# Designing a nanobody against a FeoA-like domain

The target is a ferrous iron transporter FeoA-like domain-containing protein from unclassified Chloroflexota: MRKSESPTQECALADLPAGVPARVVAIDEERLLVLAAHGIRPGVVVSVEDDAPFGGPRIIRLGPARLAIARVVAAAIRVRPEPAADAARTR

The starting nanobody, numbered sequentially along the chain: EVQLVESGGGLVQPGGSLRLSCAASGSISSIIFMAWYRQAPGKGRELVAGILSDGTTIYADSVKGRFTISRDNAKNTLYLQMNSLRPEDTAVYYCAFLLGDTATNRRRVYWGQGTLVTVSS

Predicted starting complex, target first:
Amino acid sequence: MRKSESPTQECALADLPAGVPARVVAIDEERLLVLAAHGIRPGVVVSVEDDAPFGGPRIIRLGPARLAIARVVAAAIRVRPEPAADAARTR
Amino acid sequence: EVQLVESGGGLVQPGGSLRLSCAASGSISSIIFMAWYRQAPGKGRELVAGILSDGTTIYADSVKGRFTISRDNAKNTLYLQMNSLRPEDTAVYYCAFLLGDTATNRRRVYWGQGTLVTVSS
Repeated sequence: MRKSESPTQECALADLPAGVPARVVAIDEERLLVLAAHGIRPGVVVSVEDDAPFGGPRIIRLGPARLAIARVVAAAIRVRPEPAADAARTR
Repeated sequence: EVQLVESGGGLVQPGGSLRLSCAASGSISSIIFMAWYRQAPGKGRELVAGILSDGTTIYADSVKGRFTISRDNAKNTLYLQMNSLRPEDTAVYYCAFLLGDTATNRRRVYWGQGTLVTVSS
């Protein structure tokens, strides 16, 4: 029981470090349709560009788009980091 | 290049209401996030309410049910309707716009000068 998944193997989008690409793994049932309408669905790749200041929403990159995602919503999106050729990229 | 001007602050008694306005002018193109923040004396600045890219609104727990954020896209104006005001709502309220700058591929946060709201106790 003490041995669980590595902390970097899967995490909430709310906890994803900036600049780290990650693939969406799971979304809470209640949010699935709304987020899919904005292109956020299992299988897509996202990254965090920054946070809005003073505890504001996360600013994510989804392909060419930038989206502001509320922290409570980001906490409900499970992602798996994927190695990038260059983790320093920002768009 | 973008200017934000807040108005509507003032002195009000507990239980009263105020409506804040934030007029944005200049080159406004890719709005990622629009928000009201506040800073009470001796405290850090905090998010009060925001409008996300998809039009969804978010609120700090302390103001839910009492404050309503809204916008007029035709005039690039952001509003905060504040009802049932309490002494702890006393603060300087700041308008903030987070814009994407496609020319430099960078984000910029623009702040207004602030408008003081005092709820006397």

All structures and binding outcomes here are computed, not measured.

## The binder's CDR1 and CDR3 loops

Does the nanobody lose affinity with Phe33→Val and Asn105→Gln? Yes, it is predicted to bind less well than the parent, the best design so far. Neither has a reliable pose, so contacts cannot say why.

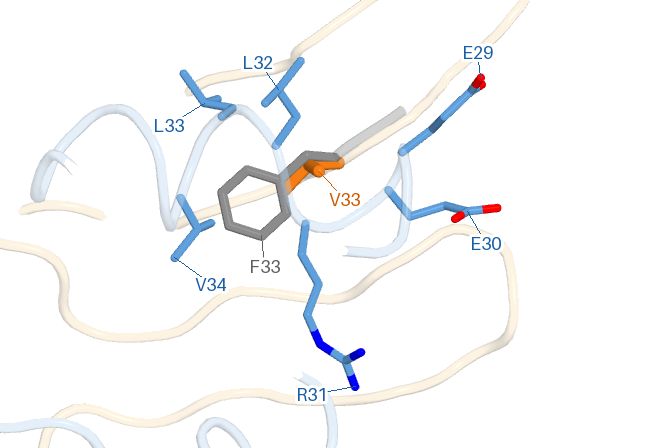
Phe33→Val near target residues Glu29 to Val34, with the old binder overlaid on the new pose (old side chain gray, new orange, target blue). Throughout, dashed lines are the polar contacts of just the one model drawn; the text counts only contacts that most of the models share.

Is binding lost with Phe33→Ile and Asn105→Thr? Yes, predicted binding declines. The pose is again too uncertain to interpret, and the starting design remains the parent.

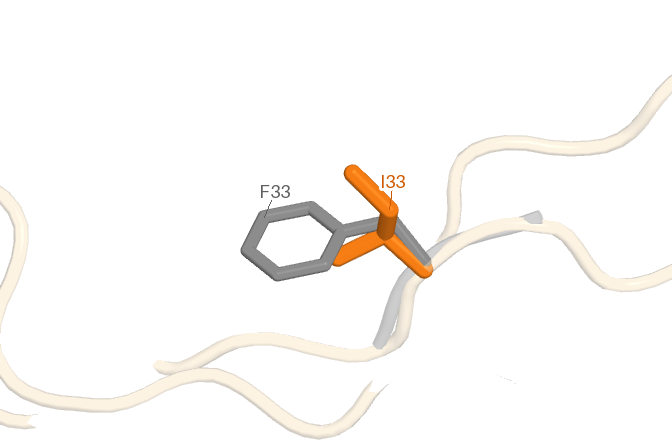
Phe33→Ile, with the old binder overlaid on the new pose and no target residue close enough to draw.

Are Gly100→Tyr and Arg107→Pro a good idea or a bad one? Good: predicted affinity rises greatly, and a credible pose appears. In CDR3, Tyr100 lies against the target's Arg66 and hydrogen-bonds to it, while Pro107 rests on the target's Glu49. Replacing flexible glycine and adding proline may also steady the loop. Neither mutation can be credited alone, and both enter the new parent.

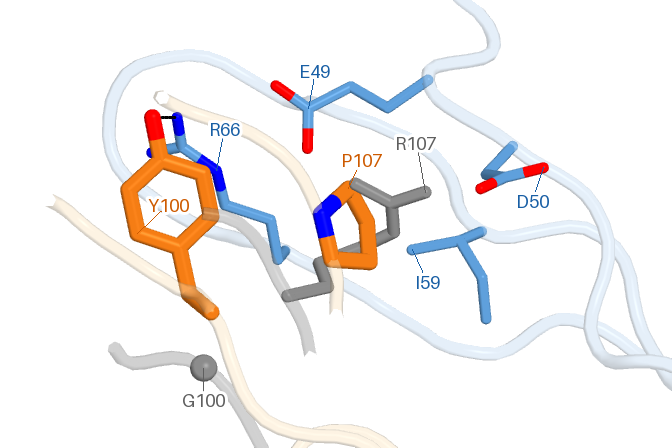
Gly100→Tyr and Arg107→Pro with target Glu49, Asp50, Ile59 and Arg66.

## CDR2 and the neighbouring loops

How do Ile32→Tyr and Ser53→Trp affect binding? Unfavourably: modelled binding suffers. In CDR1, Ile32 touches the target's Ile59, Arg66, Leu67 and Ala68, but tyrosine keeps only Arg66, and the binder's Phe33 slips off Ala68. In CDR2, Trp53 retains serine's contact with target Leu67 and its hydrogen bond to the Ala68 backbone, and also reaches His38. The added bulk apparently does not repay the lost packing.

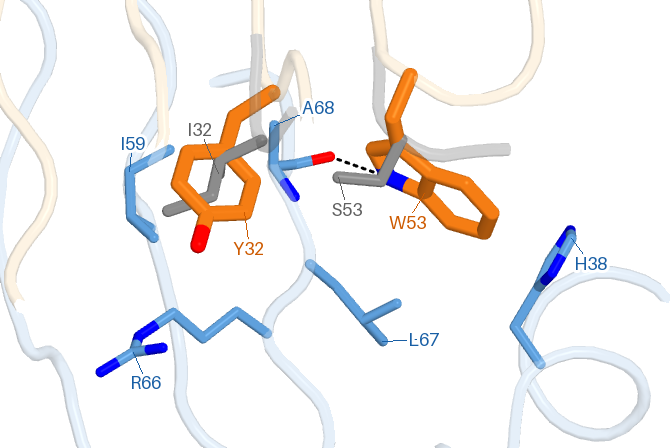
Ile32→Tyr and Ser53→Trp with target His38, Ile59, Arg66, Leu67 and Ala68.

Does the Phe33→Ile, Ile58→Phe variant lose affinity? Yes, the predicted loss is large, and the pose becomes unreliable. The parent's Phe33 covers the target's Ala52, Pro57 and Ala68, whereas its Ile58 only grazes Pro57 and Ala70. A flat ring may suit those small nonpolar residues better than a branched chain does.

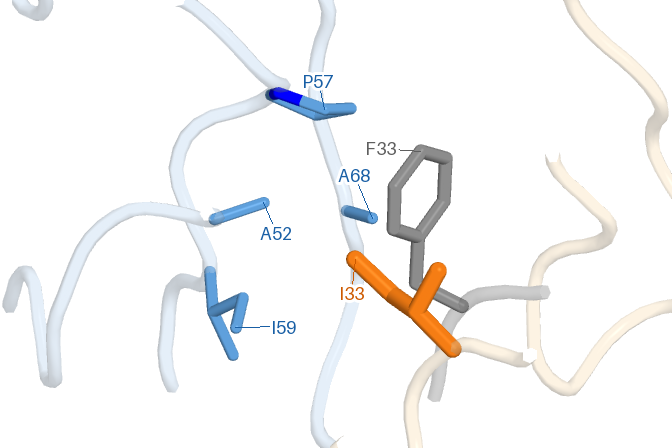
Phe33→Ile with target Ala52, Pro57, Ile59 and Ala68.

Is binding lost with Ser53→Thr and Tyr100→Arg? No, it is predicted to be about the same, and the parent stays. Threonine, also small and hydroxylated, keeps serine's contacts with target Leu67 and Ala68. Arg100 still lies along the target's Arg66, but trades the hydrogen bond for a close like charge, which seems tolerated here.

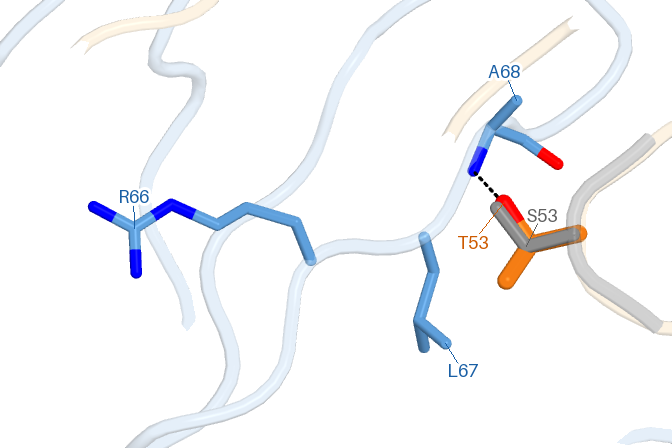
Ser53→Thr with target Arg66, Leu67 and Ala68.

Good idea or bad: Ser53→Trp with Tyr100→Trp? Bad; computed binding drops. The tryptophans keep the packing on target Leu67 and Arg66 respectively, but the hydrogen bonds to Ala68 and Arg66 both disappear. A new salt bridge from binder Arg106 to target Asp50 apparently cannot compensate.

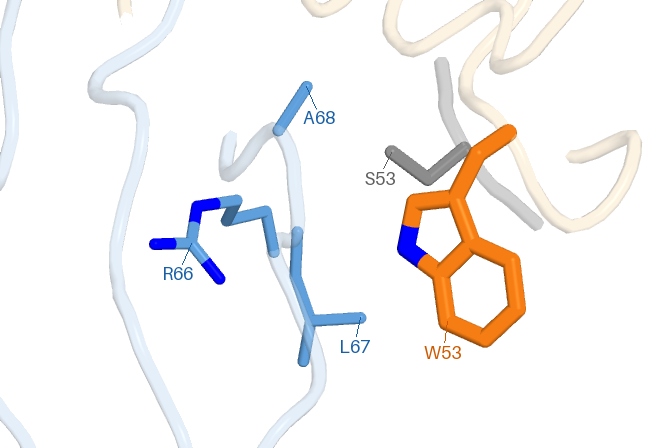
Ser53→Trp with target Arg66, Leu67 and Ala68.

What is the effect of Phe33→Glu with Ile58→Tyr? Very unfavourable: predicted binding falls steeply, with no dependable pose. A carboxylate is a poor match for the alanines and proline that Phe33 covers. However, as in the Ile58→Phe round, a new ring at binder position 58 could share the blame.

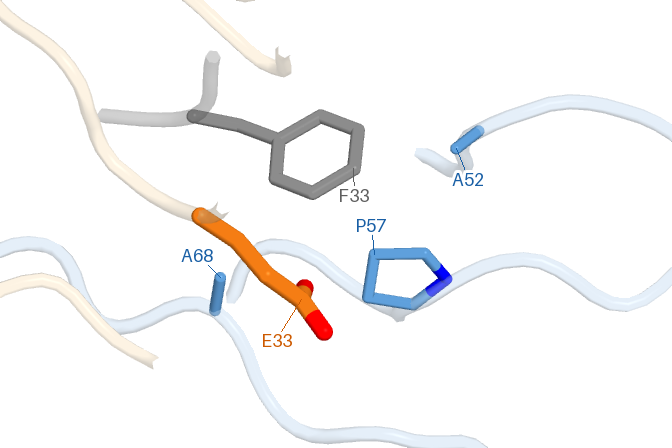
Phe33→Glu with target Ala52, Pro57 and Ala68.

Does affinity fall with Leu52→Phe and Asp54→Glu? Yes, it is expected to fall sharply, and the pose is no longer trustworthy. The parent's Leu52 fits against the target's Pro57, Ala68 and Ala70, while its Asp54 touches His38. A rigid ring may not fit leucine's place, though the longer acid is not tested alone.

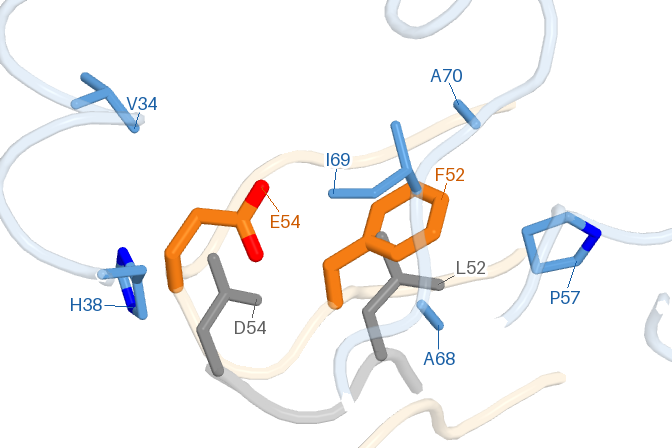
Leu52→Phe and Asp54→Glu with target His38, Pro57, Ala68 and Ala70.

## CDR3 and CDR2 along the target's strands

Is binding lost with Ser53→Gly and Val109→Asp? Yes, it declines in the model. Glycine gives up serine's hold on target Leu67 and Ala68, and the binder's Phe33 also leaves Ala68. In CDR3, Asp109 only brushes the target's Pro53, a nonpolar ring that valine packs against.

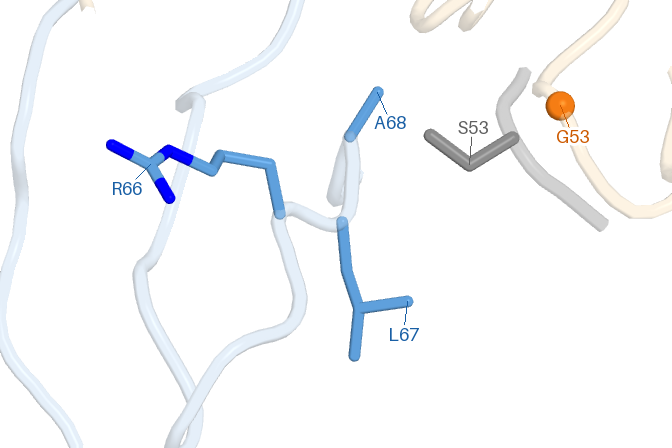
Ser53→Gly with target Arg66, Leu67 and Ala68.

Is pairing Leu98→Gly with Tyr100→Lys a good idea? No, predicted binding drops. Glycine removes leucine's hydrophobic contact with the target's Ile59. Lys100 hydrogen-bonds to the backbone of target Pro64, but loses tyrosine's bond to Arg66 and sits near its positive charge. The binder's Phe33 and Pro107 shift onto Ile59, with Phe33 leaving Pro57. Since arginine at 100 is tolerated, charge alone is an unlikely explanation.

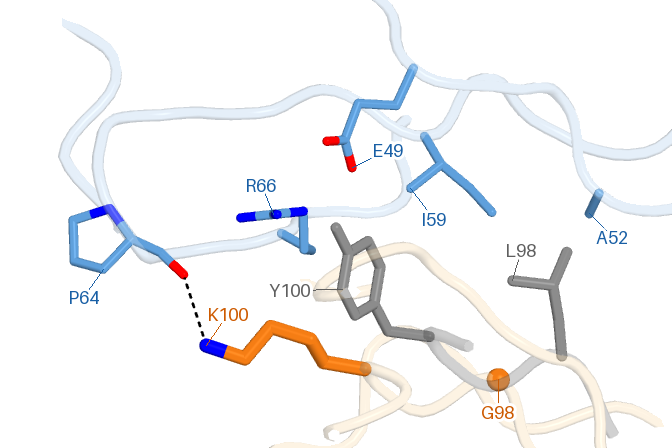
Leu98→Gly and Tyr100→Lys with target Glu49, Ile59, Pro64 and Arg66.

What do Ser53→Pro and Leu98→Val do to binding? They are predicted to weaken it, leaving the pose uncertain. Proline has neither a hydroxyl nor a backbone NH to offer the target's Ala68, and valine may be too short to reach Ile59 as leucine does.

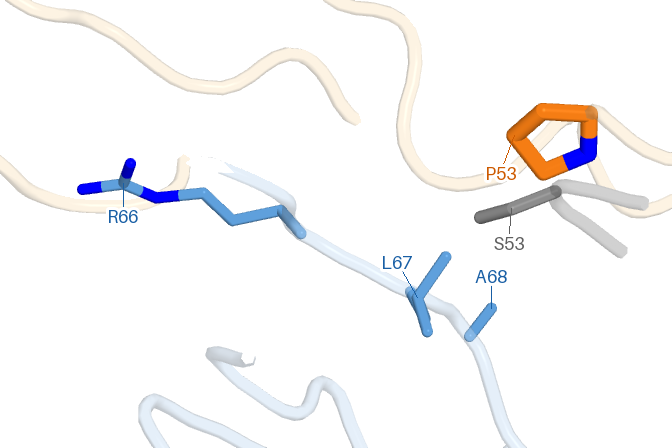
Ser53→Pro, overlaid on the parent's pose, with target Arg66, Leu67 and Ala68.

Does the Ser53→Trp, Pro107→Trp variant lose affinity? Yes, heavily in the prediction, and no convincing pose remains. Earlier Trp53 variants still dock, which casts suspicion on replacing the compact proline beside the target's Glu49.

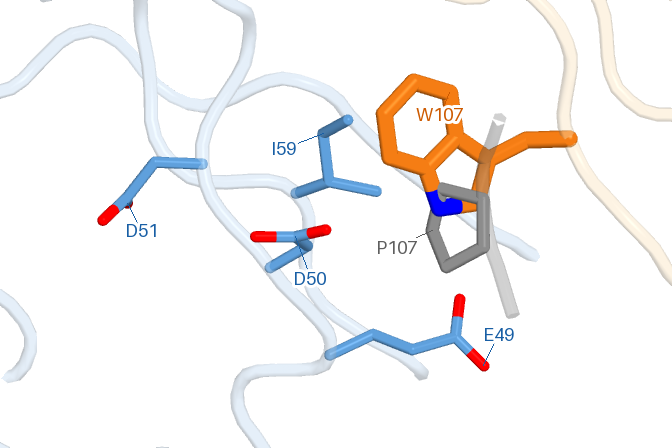
Pro107→Trp with target Glu49, Asp50, Asp51 and Ile59.

Is binding lost with Leu52→Asp and Tyr100→Asp? Yes, computed binding declines. Asp100 replaces tyrosine's contacts with a salt bridge to the target's Arg66, and Asp52 hydrogen-bonds to the Ala68 backbone. But leucine's nonpolar packing vanishes, as does binder Ser53's hold on Leu67 and Ala68. Those losses seem to outweigh the new bonds, even with binder Ile58 settling onto target Pro57 and Ala70.

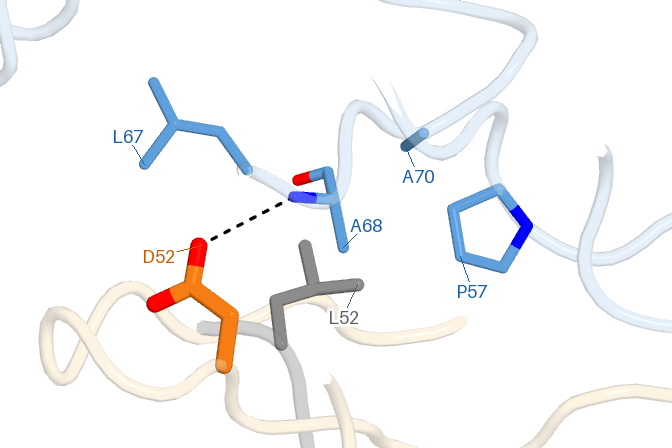
Leu52→Asp with target Pro57, Leu67, Ala68 and Ala70.

## The loops around the target's Ile59 and Arg66

Are Ile32→Val and Asp54→Gln a good idea or a bad one? Good: predicted affinity rises. The shorter Val32 keeps target Ile59 and Ala68 but releases Arg66 and Leu67, and neutral Gln54 touches His38 as aspartate did. Binder Phe33 leaves Ala68 and Ser53 leaves Leu67, but Tyr100 now packs on target Ile59 and Glu49 and hydrogen-bonds to Glu49. Valine may make room for the tyrosine. Both mutations join the parent.

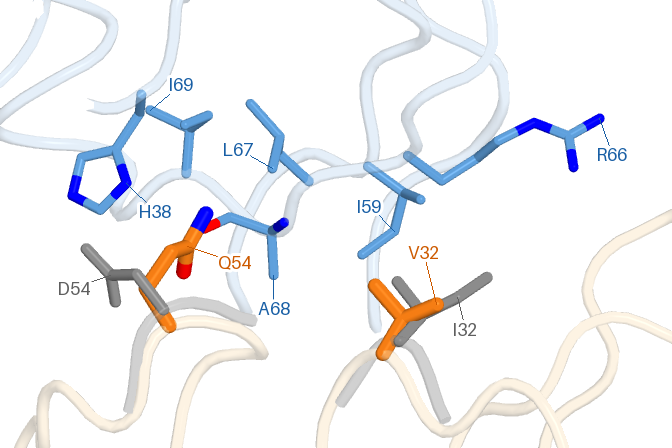
Ile32→Val and Asp54→Gln with target His38, Ile59, Arg66, Leu67 and Ala68.

How do Asp101→Pro and Thr102→Glu affect binding? Favourably: modelled binding improves, and this variant becomes the parent. Neither CDR3 position touches the target consistently, before or after, and binder Val32 merely exchanges target Ala68 for Arg66. The contacts do not explain the gain, though proline might stiffen the loop.

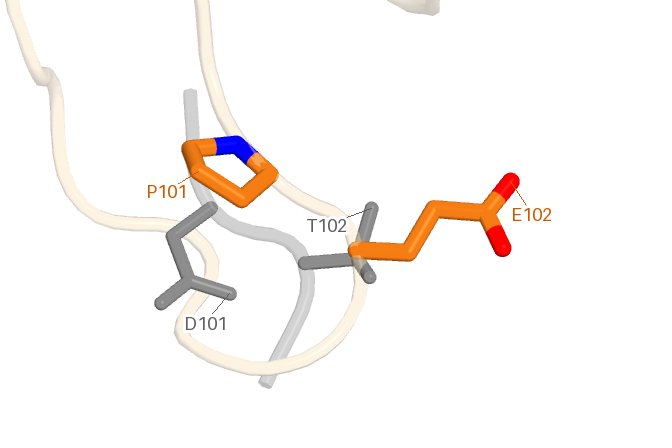
Asp101→Pro and Thr102→Glu, with no target residue close enough to draw.

Does affinity fall with Val32→Ile and Leu52→Tyr? Yes, the predicted fall is large, and the pose becomes doubtful. Earlier parents dock with Ile32, where valine now meets target Ile59 and Arg66, so Tyr52 is the likelier culprit. Like phenylalanine, it may be too bulky for leucine's place on target Pro57, Ala68 and Ala70.

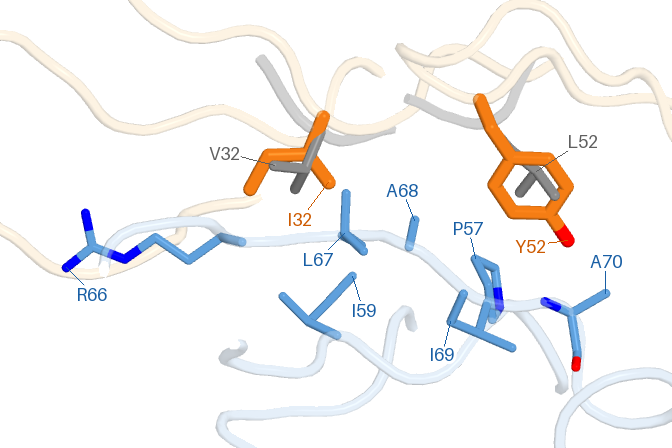
Val32→Ile and Leu52→Tyr with target Pro57, Ile59, Arg66, Ala68 and Ala70.

Is binding lost with Gln54→Asp and Tyr100→Leu? Yes, it is expected to decline. Asp54 still meets target His38, but Leu100 keeps only Arg66, giving up Ile59 and the hydrogen bond to Glu49. Binder Asn105 loses its bond to Arg66, and Pro107 leaves target Asp50. Binder Val32 and Phe33 gain contact with Ala68, and Val32 with Leu67, apparently without making up the difference.

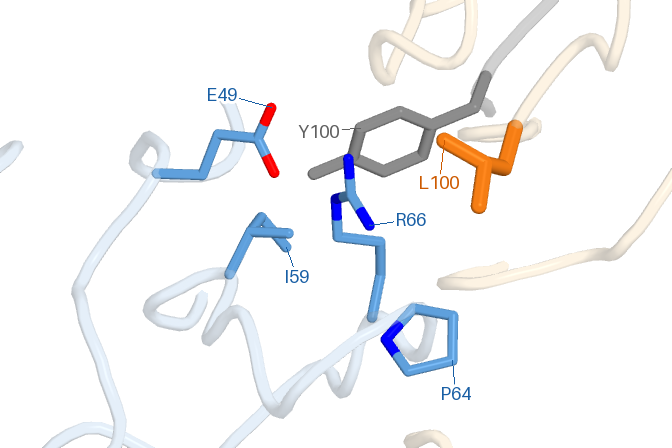
Tyr100→Leu with target Glu49, Ile59, Pro64 and Arg66.

Good idea or bad: Leu52→Asp with Tyr100→Glu? Bad; predicted binding drops steeply. Glu100 forms a salt bridge with the target's Arg66 but abandons Glu49 and Ile59. Asp52 contacts target Leu67 and bonds to the Ala68 backbone, leaving Pro57 and Ala70. The binder's Ser53 switches its backbone partner from Ala68 to Arg66, Gln54 leaves His38, and Asn105 loses Arg66. Again, charge pairing seems a poor substitute for the parent's fit.

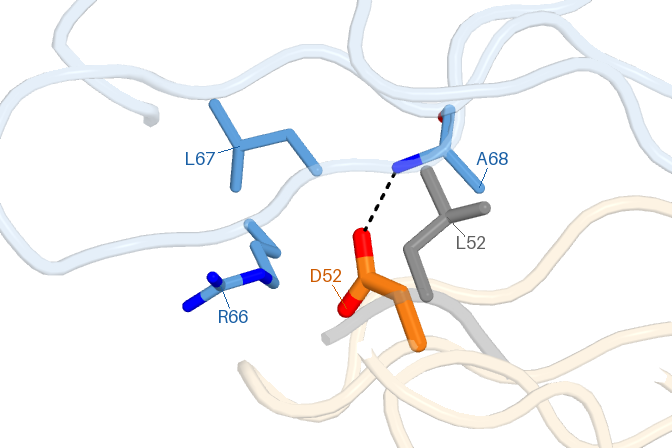
Leu52→Asp, with the old binder overlaid on the new pose, near target Arg66, Leu67 and Ala68.

## The whole interface

The best design carries Ile32→Val, Asp54→Gln, Gly100→Tyr, Asp101→Pro, Thr102→Glu and Arg107→Pro. It has a confidently modelled interface and is predicted to bind far better than the start.

Its sequence is: EVQLVESGGGLVQPGGSLRLSCAASGSISSIVFMAWYRQAPGKGRELVAGILSQGTTIYADSVKGRFTISRDNAKNTLYLQMNSLRPEDTAVYYCAFLLYPEATNRPRVYWGQGTLVTVSS

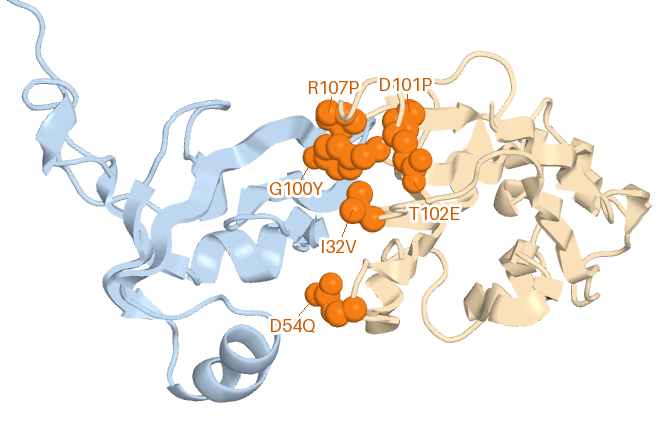
The final complex, with the target pale blue, the binder pale orange and side chains that differ from the start as orange spheres.

The predictions favour nonpolar cover for the target's strands and adjoining loops: binder Phe33 on Ala52 and Pro57, Leu52 on Pro57, Ala68 and Ala70, Leu98 on Ala52 and Ile59, and a compact Val32 on Ile59 and Arg66. The target's Pro53 and Phe54 are covered by binder Val109 and by framework Tyr37, Arg45 and Trp111, a trio that no round varies.

At binder position 100 they favour tyrosine, whose ring and hydroxyl together engage target Ile59, Arg66 and Glu49, with Asn105 also bonding to Arg66. They favour a small hydroxyl-bearing residue at 53 beside the Ala68 backbone, glutamine at 54 against His38, proline at 107 near Asp50, and Pro101 with Glu102 away from the surface.

Because every round pairs two mutations, individual effects remain inferences. With that caution, the predictions argue against rings or acids at binder position 52, replacing Phe33, shrinking Leu98, tryptophan at 53 or 107, and giving up packing to gain a salt bridge with the target's Arg66.